# Side-chain changes in a minibinder against a mycobacterial cupredoxin

The target was a cupredoxin family copper-binding protein from Mycolicibacterium fortuitum.

Target sequence: MTRRFPGFAAVTALAVTAACSSAPSAPPPASTSTAPISGTVVSIDDFAFAPAALTVHRGETVTWINRDEEPHTVAAGNGSFHSPGMDTNATYSFTFTKPGRYEYICSIHPTMHGTVVVTS

Starting minibinder: QSKLEQFKELKKKMAPLNPEMEKKIEKMKNDPEFLKLIKELEEAMKSGKSKKEIQDLAIKIMKQETKYLGLSKENKRFIRKIWRILRAD

Co-folded model of the target and the binder:
Amino acid sequence: MTRRFPGFAAVTALAVTAACSSAPSAPPPASTSTAPISGTVVSIDDFAFAPAALTVHRGETVTWINRDEEPHTVAAGNGSFHSPGMDTNATYSFTFTKPGRYEYICSIHPTMHGTVVVTS
Amino acid sequence: QSKLEQFKELKKKMAPLNPEMEKKIEKMKNDPEFLKLIKELEEAMKSGKSKKEIQDLAIKIMKQETKYLGLSKENKRFIRKIWRILRAD
């Protein structure tokens, strides 16, 4: 089997163009840009949610992205959402349709806390 | 060296940084659930369990480590070293 390139080094090179937003309609990287994340983004970095607290309107989607090497999850205390294990650069999105206060943790590292307040 | 041997060696080299950390490590090492998970992980590595099965056990161990050691800069460093060994192909 072909293992000539270490772990998708070529794939990583293709992804570089998405970060620059110089995404062209070119054959190798071009128009294949990372879809923009609309809505609010929460980064998971250094065993913390950033921002740790945020307010959104009903109907908005929040996207978490894991920037750590370690896996993390996003798990609501009231059970309304629970991500799978999120490896590095994995994303998880949840659309909040009911106003309220949603406390959540990383279920692997329960000392990591976050809050989403959903307004009308 | 095998992943199992690297994991065992790192565990032996988990030197306490201070007396407070030493107490936390000792409590963790005497926790029956932690001991059970370590044995399960070692057996899974010996018997050639899948990468997913090994990673699922590693996640449970991380949960226990965080319970005892917290997320200080030093303890995060230990968590990262263990994770790097266990996720490597």

All structures and outcomes here came from computational prediction, and none was measured.

1. The first change was W83S, in binder helix 5, where the tryptophan lay against target E70 and P71 and hydrogen-bonded to the backbone of E69. In this variant, the predicted interaction with the target was weakened. No reliable pose emerged, probably because serine was too small to replace the ring's packing or reach the same backbone.

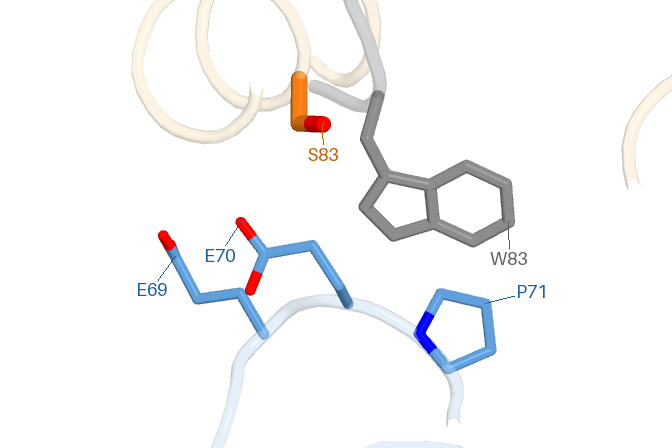
W83S laid onto the earlier pose, with the old side chain gray, the new one orange and target E69, E70 and P71 blue. These views use one predicted model apiece and draw its polar contacts as dashes; the text goes by what most predictions agree on, which may be fewer bonds.

2. R87L replaced a helix 5 arginine that formed a salt bridge with target E69. Taken alone, the variant was predicted to bind far less tightly than the running best, still the starting design. Its placement was uncertain, and losing the charge pair was the likely cause.

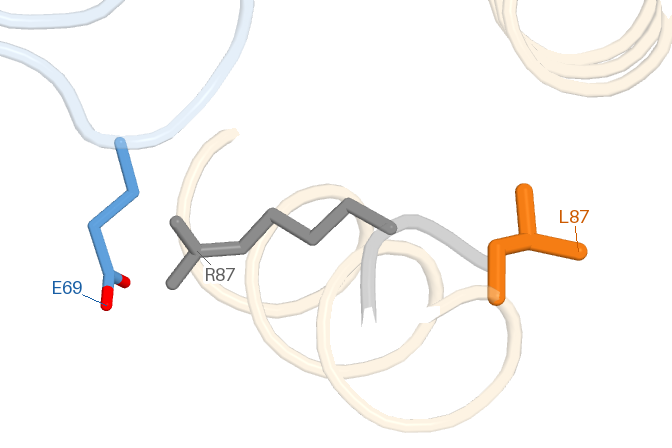
R87L laid onto the earlier pose, beside target E69.

3. M62Y changed a helix 4 methionine resting on target P71 and I108. Introducing it lowered predicted binding. The complex was poorly defined, perhaps because a rigid ring could not fit where the flexible methionine had.

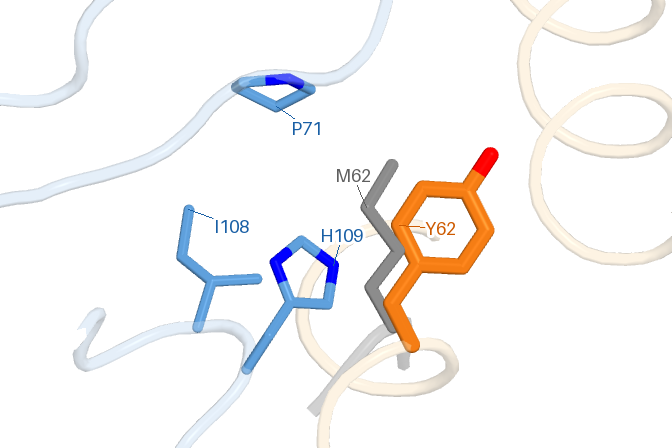
M62Y with target P71, I108 and H109.

4. L71A shortened a binder loop leucine that touched target F47. The modelled interaction was weakened, so the starting design remained the running best. There was no dependable pose, and alanine presumably offered F47 too little hydrophobic surface.

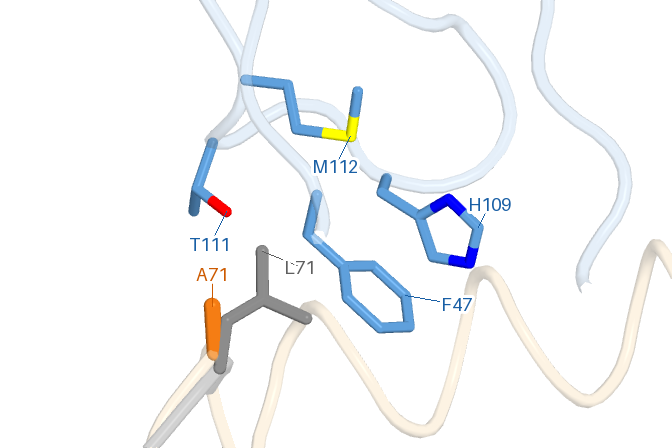
L71A laid onto the earlier pose, near target F47, H109, T111 and M112.

5. T66S removed a methyl group from a helix 4 residue packed against target H109. This variant was expected to bind far more tightly and became the running best. S66 hydrogen-bonded to the backbone of target I108, the pose shifted, and binder M62 lost its contact with I108. Shedding the methyl may have let the hydroxyl approach that backbone.

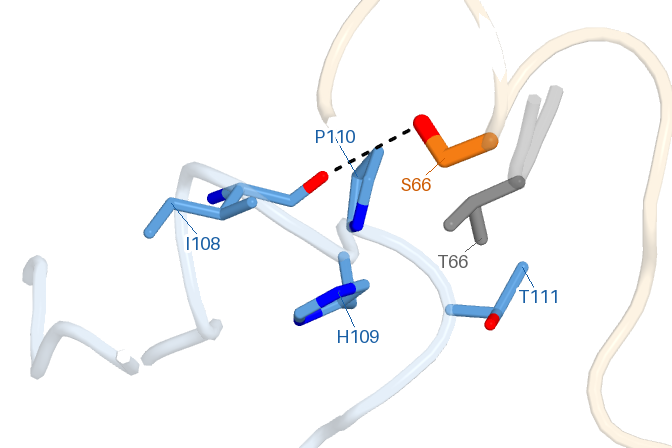
T66S with target I108, H109, P110 and T111.

6. With S66 carried forward, K76L replaced a helix 5 lysine that lay against target D46 and F47, making both a salt bridge and a backbone hydrogen bond with D46. The change sharply lowered computed binding. No clear pose remained, likely because a leucine side chain could supply neither polar interaction.

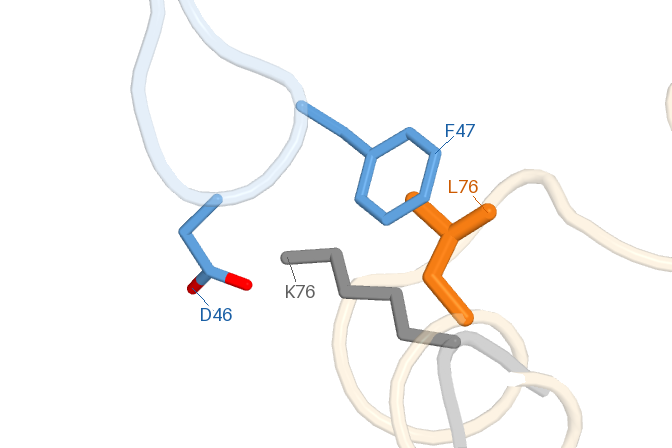
K76L laid onto the earlier pose, beside target D46 and F47.

7. K76R exchanged that same lysine, the partner of target D46 and F47, for arginine. The predicted interaction was roughly preserved, and the running best kept its lysine. In a shifted pose, arginine retained the packing and salt bridge without the backbone hydrogen bond, suggesting that a long, positive side chain was the main requirement.

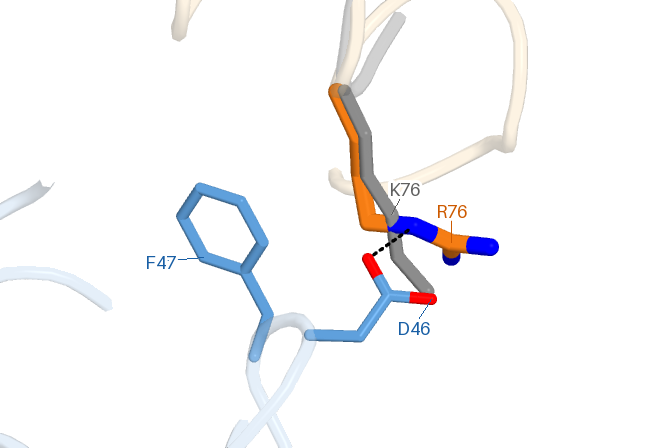
K76R with target D46 and F47.

8. R80Y replaced a helix 5 arginine that leaned on target E70 and paired with its charge. The variant was predicted to bind much less tightly than the running best. It could not be placed reliably, plausibly because a neutral ring was a poor partner for this acidic loop.

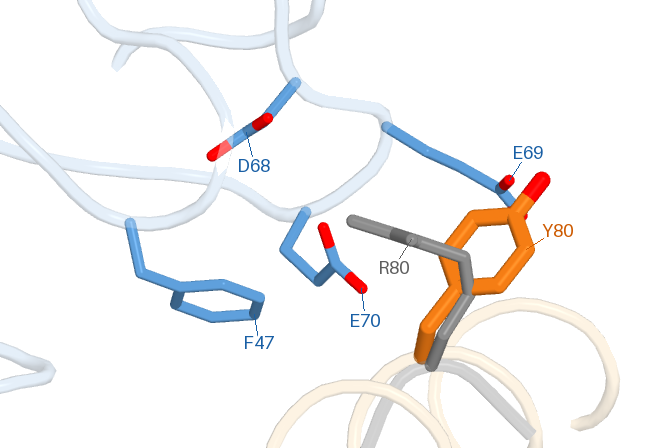
R80Y laid onto the earlier pose, near target F47, D68, E69 and E70.

9. W83M returned to the binder tryptophan, which now covered target E69, E70 and P71 and still hydrogen-bonded to the E69 backbone. Introducing methionine greatly reduced modelled binding. The pose was unresolved, and hydrophobicity alone seemed insufficient, since methionine lacked both the flat ring and its NH donor.

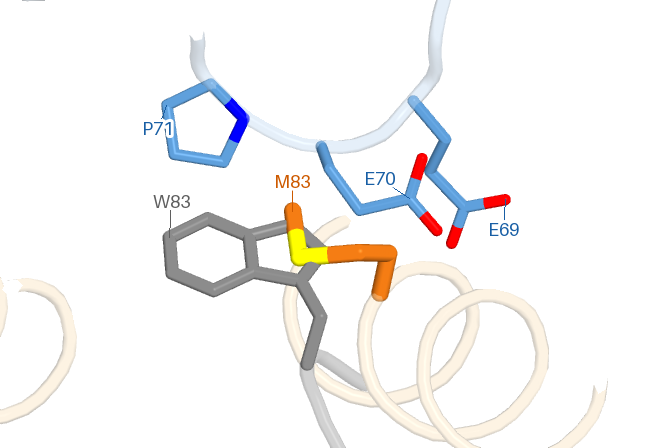
W83M laid onto the earlier pose, beside target E69, E70 and P71.

10. L71W enlarged the binder loop leucine that contacted target F47. In this variant, the computed interaction was much weaker. No trustworthy pose was found. Together with the alanine result, this suggested a site suited to a medium-sized hydrophobic side chain.

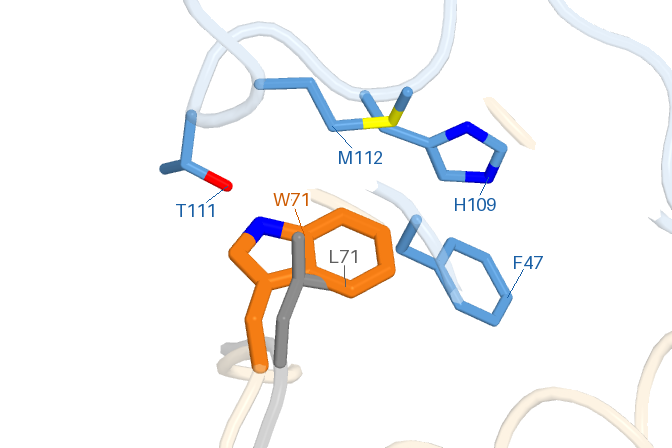
L71W laid onto the earlier pose, near target F47, H109, T111 and M112.

11. W83I put a branched aliphatic residue in place of the tryptophan spanning target E69, E70 and P71. The variant was expected to bind far less tightly than the running best. As with serine and methionine, its placement was uncertain, pointing to a need for the indole's breadth, its hydrogen bond, or both.

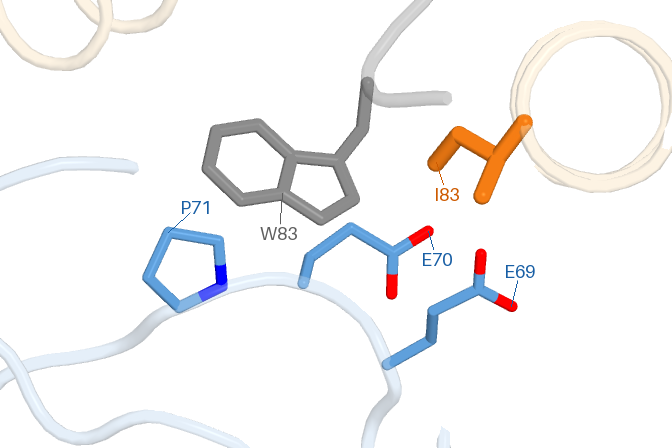
W83I laid onto the earlier pose, beside target E69, E70 and P71.

12. Q55F changed a helix 4 glutamine that had no consistent contact with the target. Introducing it raised predicted binding greatly, making T66S+Q55F the running best. F55 settled against target P71, G85 and D87, while binder L71 gained a contact with target H109. The ring probably extended the interface over the proline and the accessible backbone at the glycine.

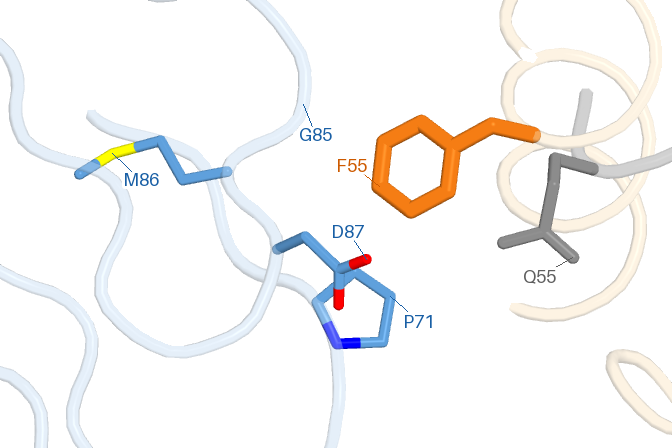
Q55F with target P71, G85, M86 and D87.

13. R80I replaced the binder arginine that by this round had packing contacts and salt bridges with both target E69 and E70. The modelled interaction was severely weakened. Like tyrosine, isoleucine gave no clear pose, which supported the idea that positive charge mattered here.

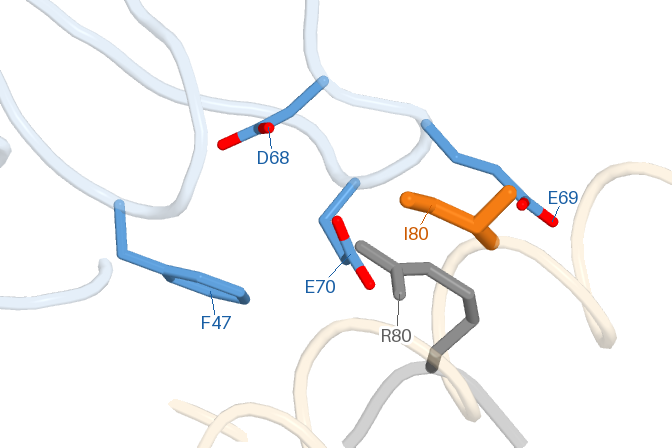
R80I laid onto the earlier pose, near target F47, D68, E69 and E70.

14. R84Y altered the arginine one turn further along helix 5, which lay against target E69 and formed a salt bridge with it. This variant was predicted to bind far less tightly than the running best. The complex was ill defined, presumably because tyrosine could not balance the glutamate's charge.

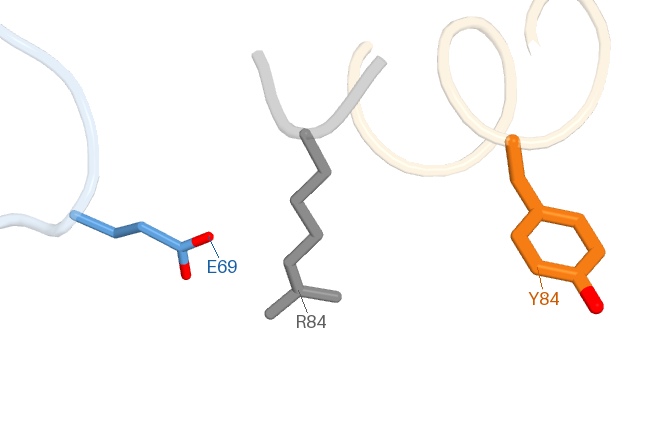
R84Y laid onto the earlier pose, beside target E69.

15. L71A was tried on the current running best, where the leucine touched both target F47 and H109. It lowered computed binding by a large margin. The pose shifted and alanine only grazed target T111, consistent with leucine having been a hydrophobic link between two target loops.

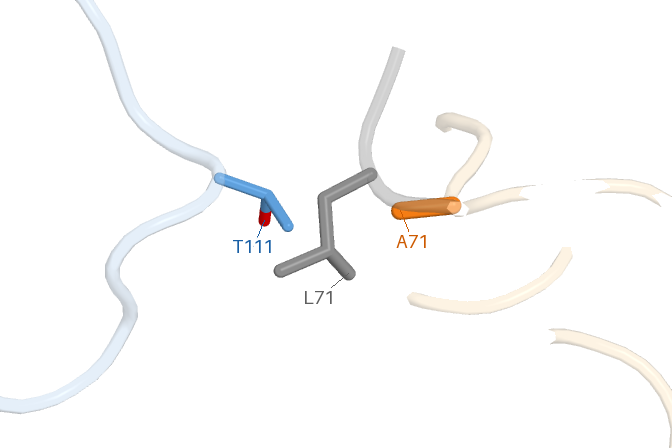
L71A near target T111, with the old binder laid onto the new pose.

16. K76L also came up again, with the lysine still against target D46 and F47 and salt-bridged to D46. The predicted interaction was greatly weakened. The binder adopted a different pose, with leucine against target F47 and H109. That packing apparently could not make up for the lost charge pair.

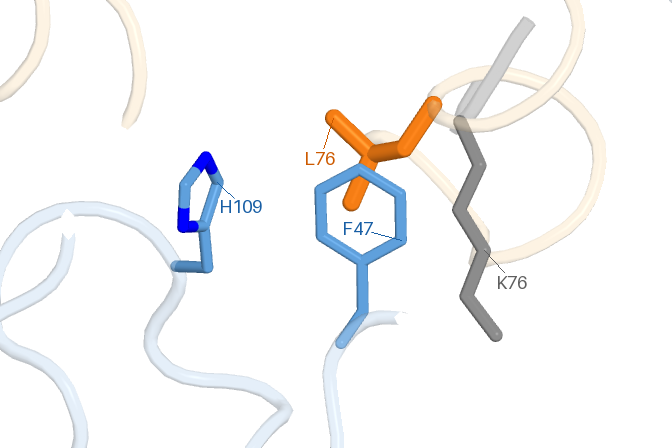
K76L near target F47 and H109, with the old binder laid onto the new pose.

17. I79Y changed a helix 5 isoleucine that sat against target F47. Taken alone, the variant was expected to bind less tightly than the running best. Tyrosine still touched F47, but binder L71 lost target H109, so the larger ring may have disturbed the neighbouring packing.

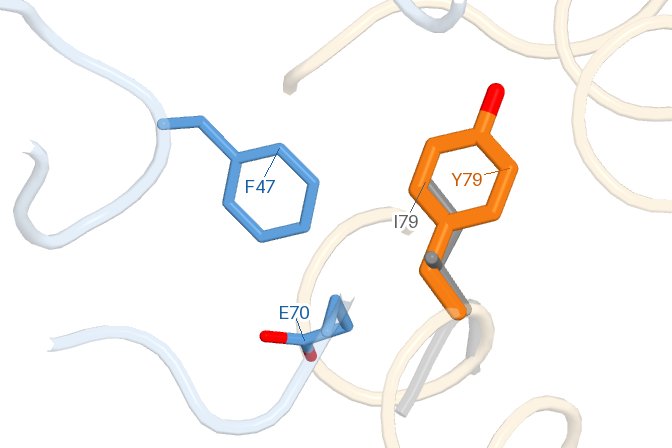
I79Y with target F47 and E70.

18. F7I altered a helix 1 phenylalanine with no persistent target contact. Introducing it raised predicted binding, and it joined the running best. I7 made no persistent contact either, but binder R87 switched its salt bridge from target E69 to target D87. An indirect effect through the binder's fold was possible, though the contacts did not explain the gain.

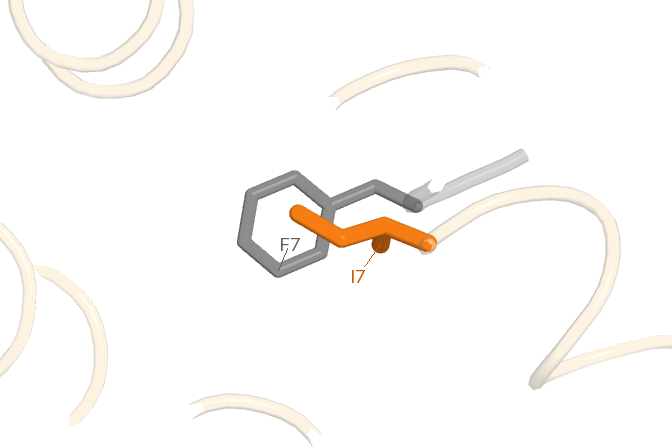
F7I, with no target residue close enough to be drawn.

19. R87K substituted lysine for the binder arginine now paired with target D87. The modelled interaction was about the same, and the running best kept arginine. Lysine only brushed target E69. Given the earlier leucine result, positive charge here may have mattered more than any particular salt bridge.

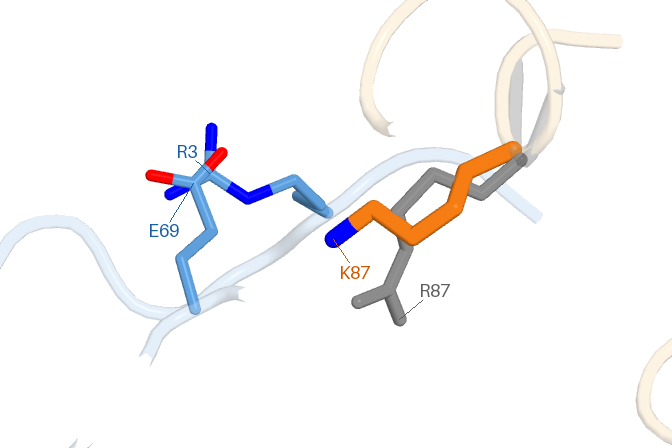
R87K near target R3 and E69, with the old binder laid onto the new pose.

The best design overall was F7I+Q55F+T66S, which had a confidently modelled interface and was predicted to bind far better than the start.

Final sequence: QSKLEQIKELKKKMAPLNPEMEKKIEKMKNDPEFLKLIKELEEAMKSGKSKKEIFDLAIKIMKQESKYLGLSKENKRFIRKIWRILRAD

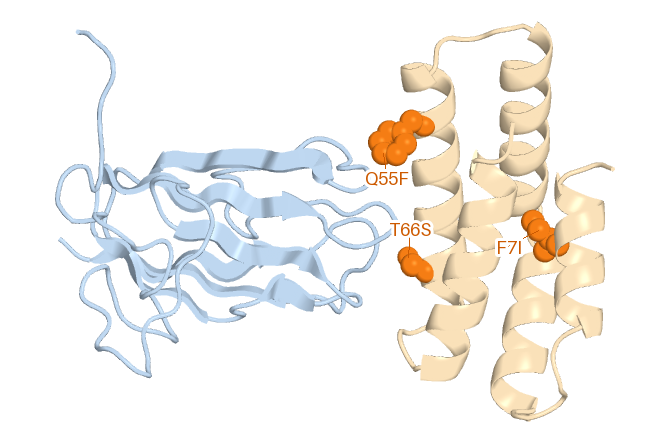
The final complex, with the target pale blue, the binder pale orange and the side chains that differ from the start as orange spheres.

The predictions favored a binder that met this target's acidic loops with long, positive side chains: lysine or arginine at 76 for target D46, arginines at 80 and 84 for the E69 and E70 patch, and arginine or lysine at 87. Among these charges, they favored tryptophan at 83, covering target E69 to P71 and hydrogen-bonding to the backbone.

Beside that charged face, the preferred packing came from medium aliphatic residues, binder L71 and I79, around target F47. On helix 4, the predictions favored phenylalanine at 55 over target P71, G85 and D87, and a small serine at 66 for the backbone of target I108. Binder I59 and K63 also touched I108 but were never varied. Away from the interface, isoleucine was preferred to phenylalanine at 7.

The changes to avoid, by these predictions, were neutral replacements at binder 76, 80, 84 and 87, smaller residues at 83, alanine or tryptophan at 71, and tyrosine at 62 or 79.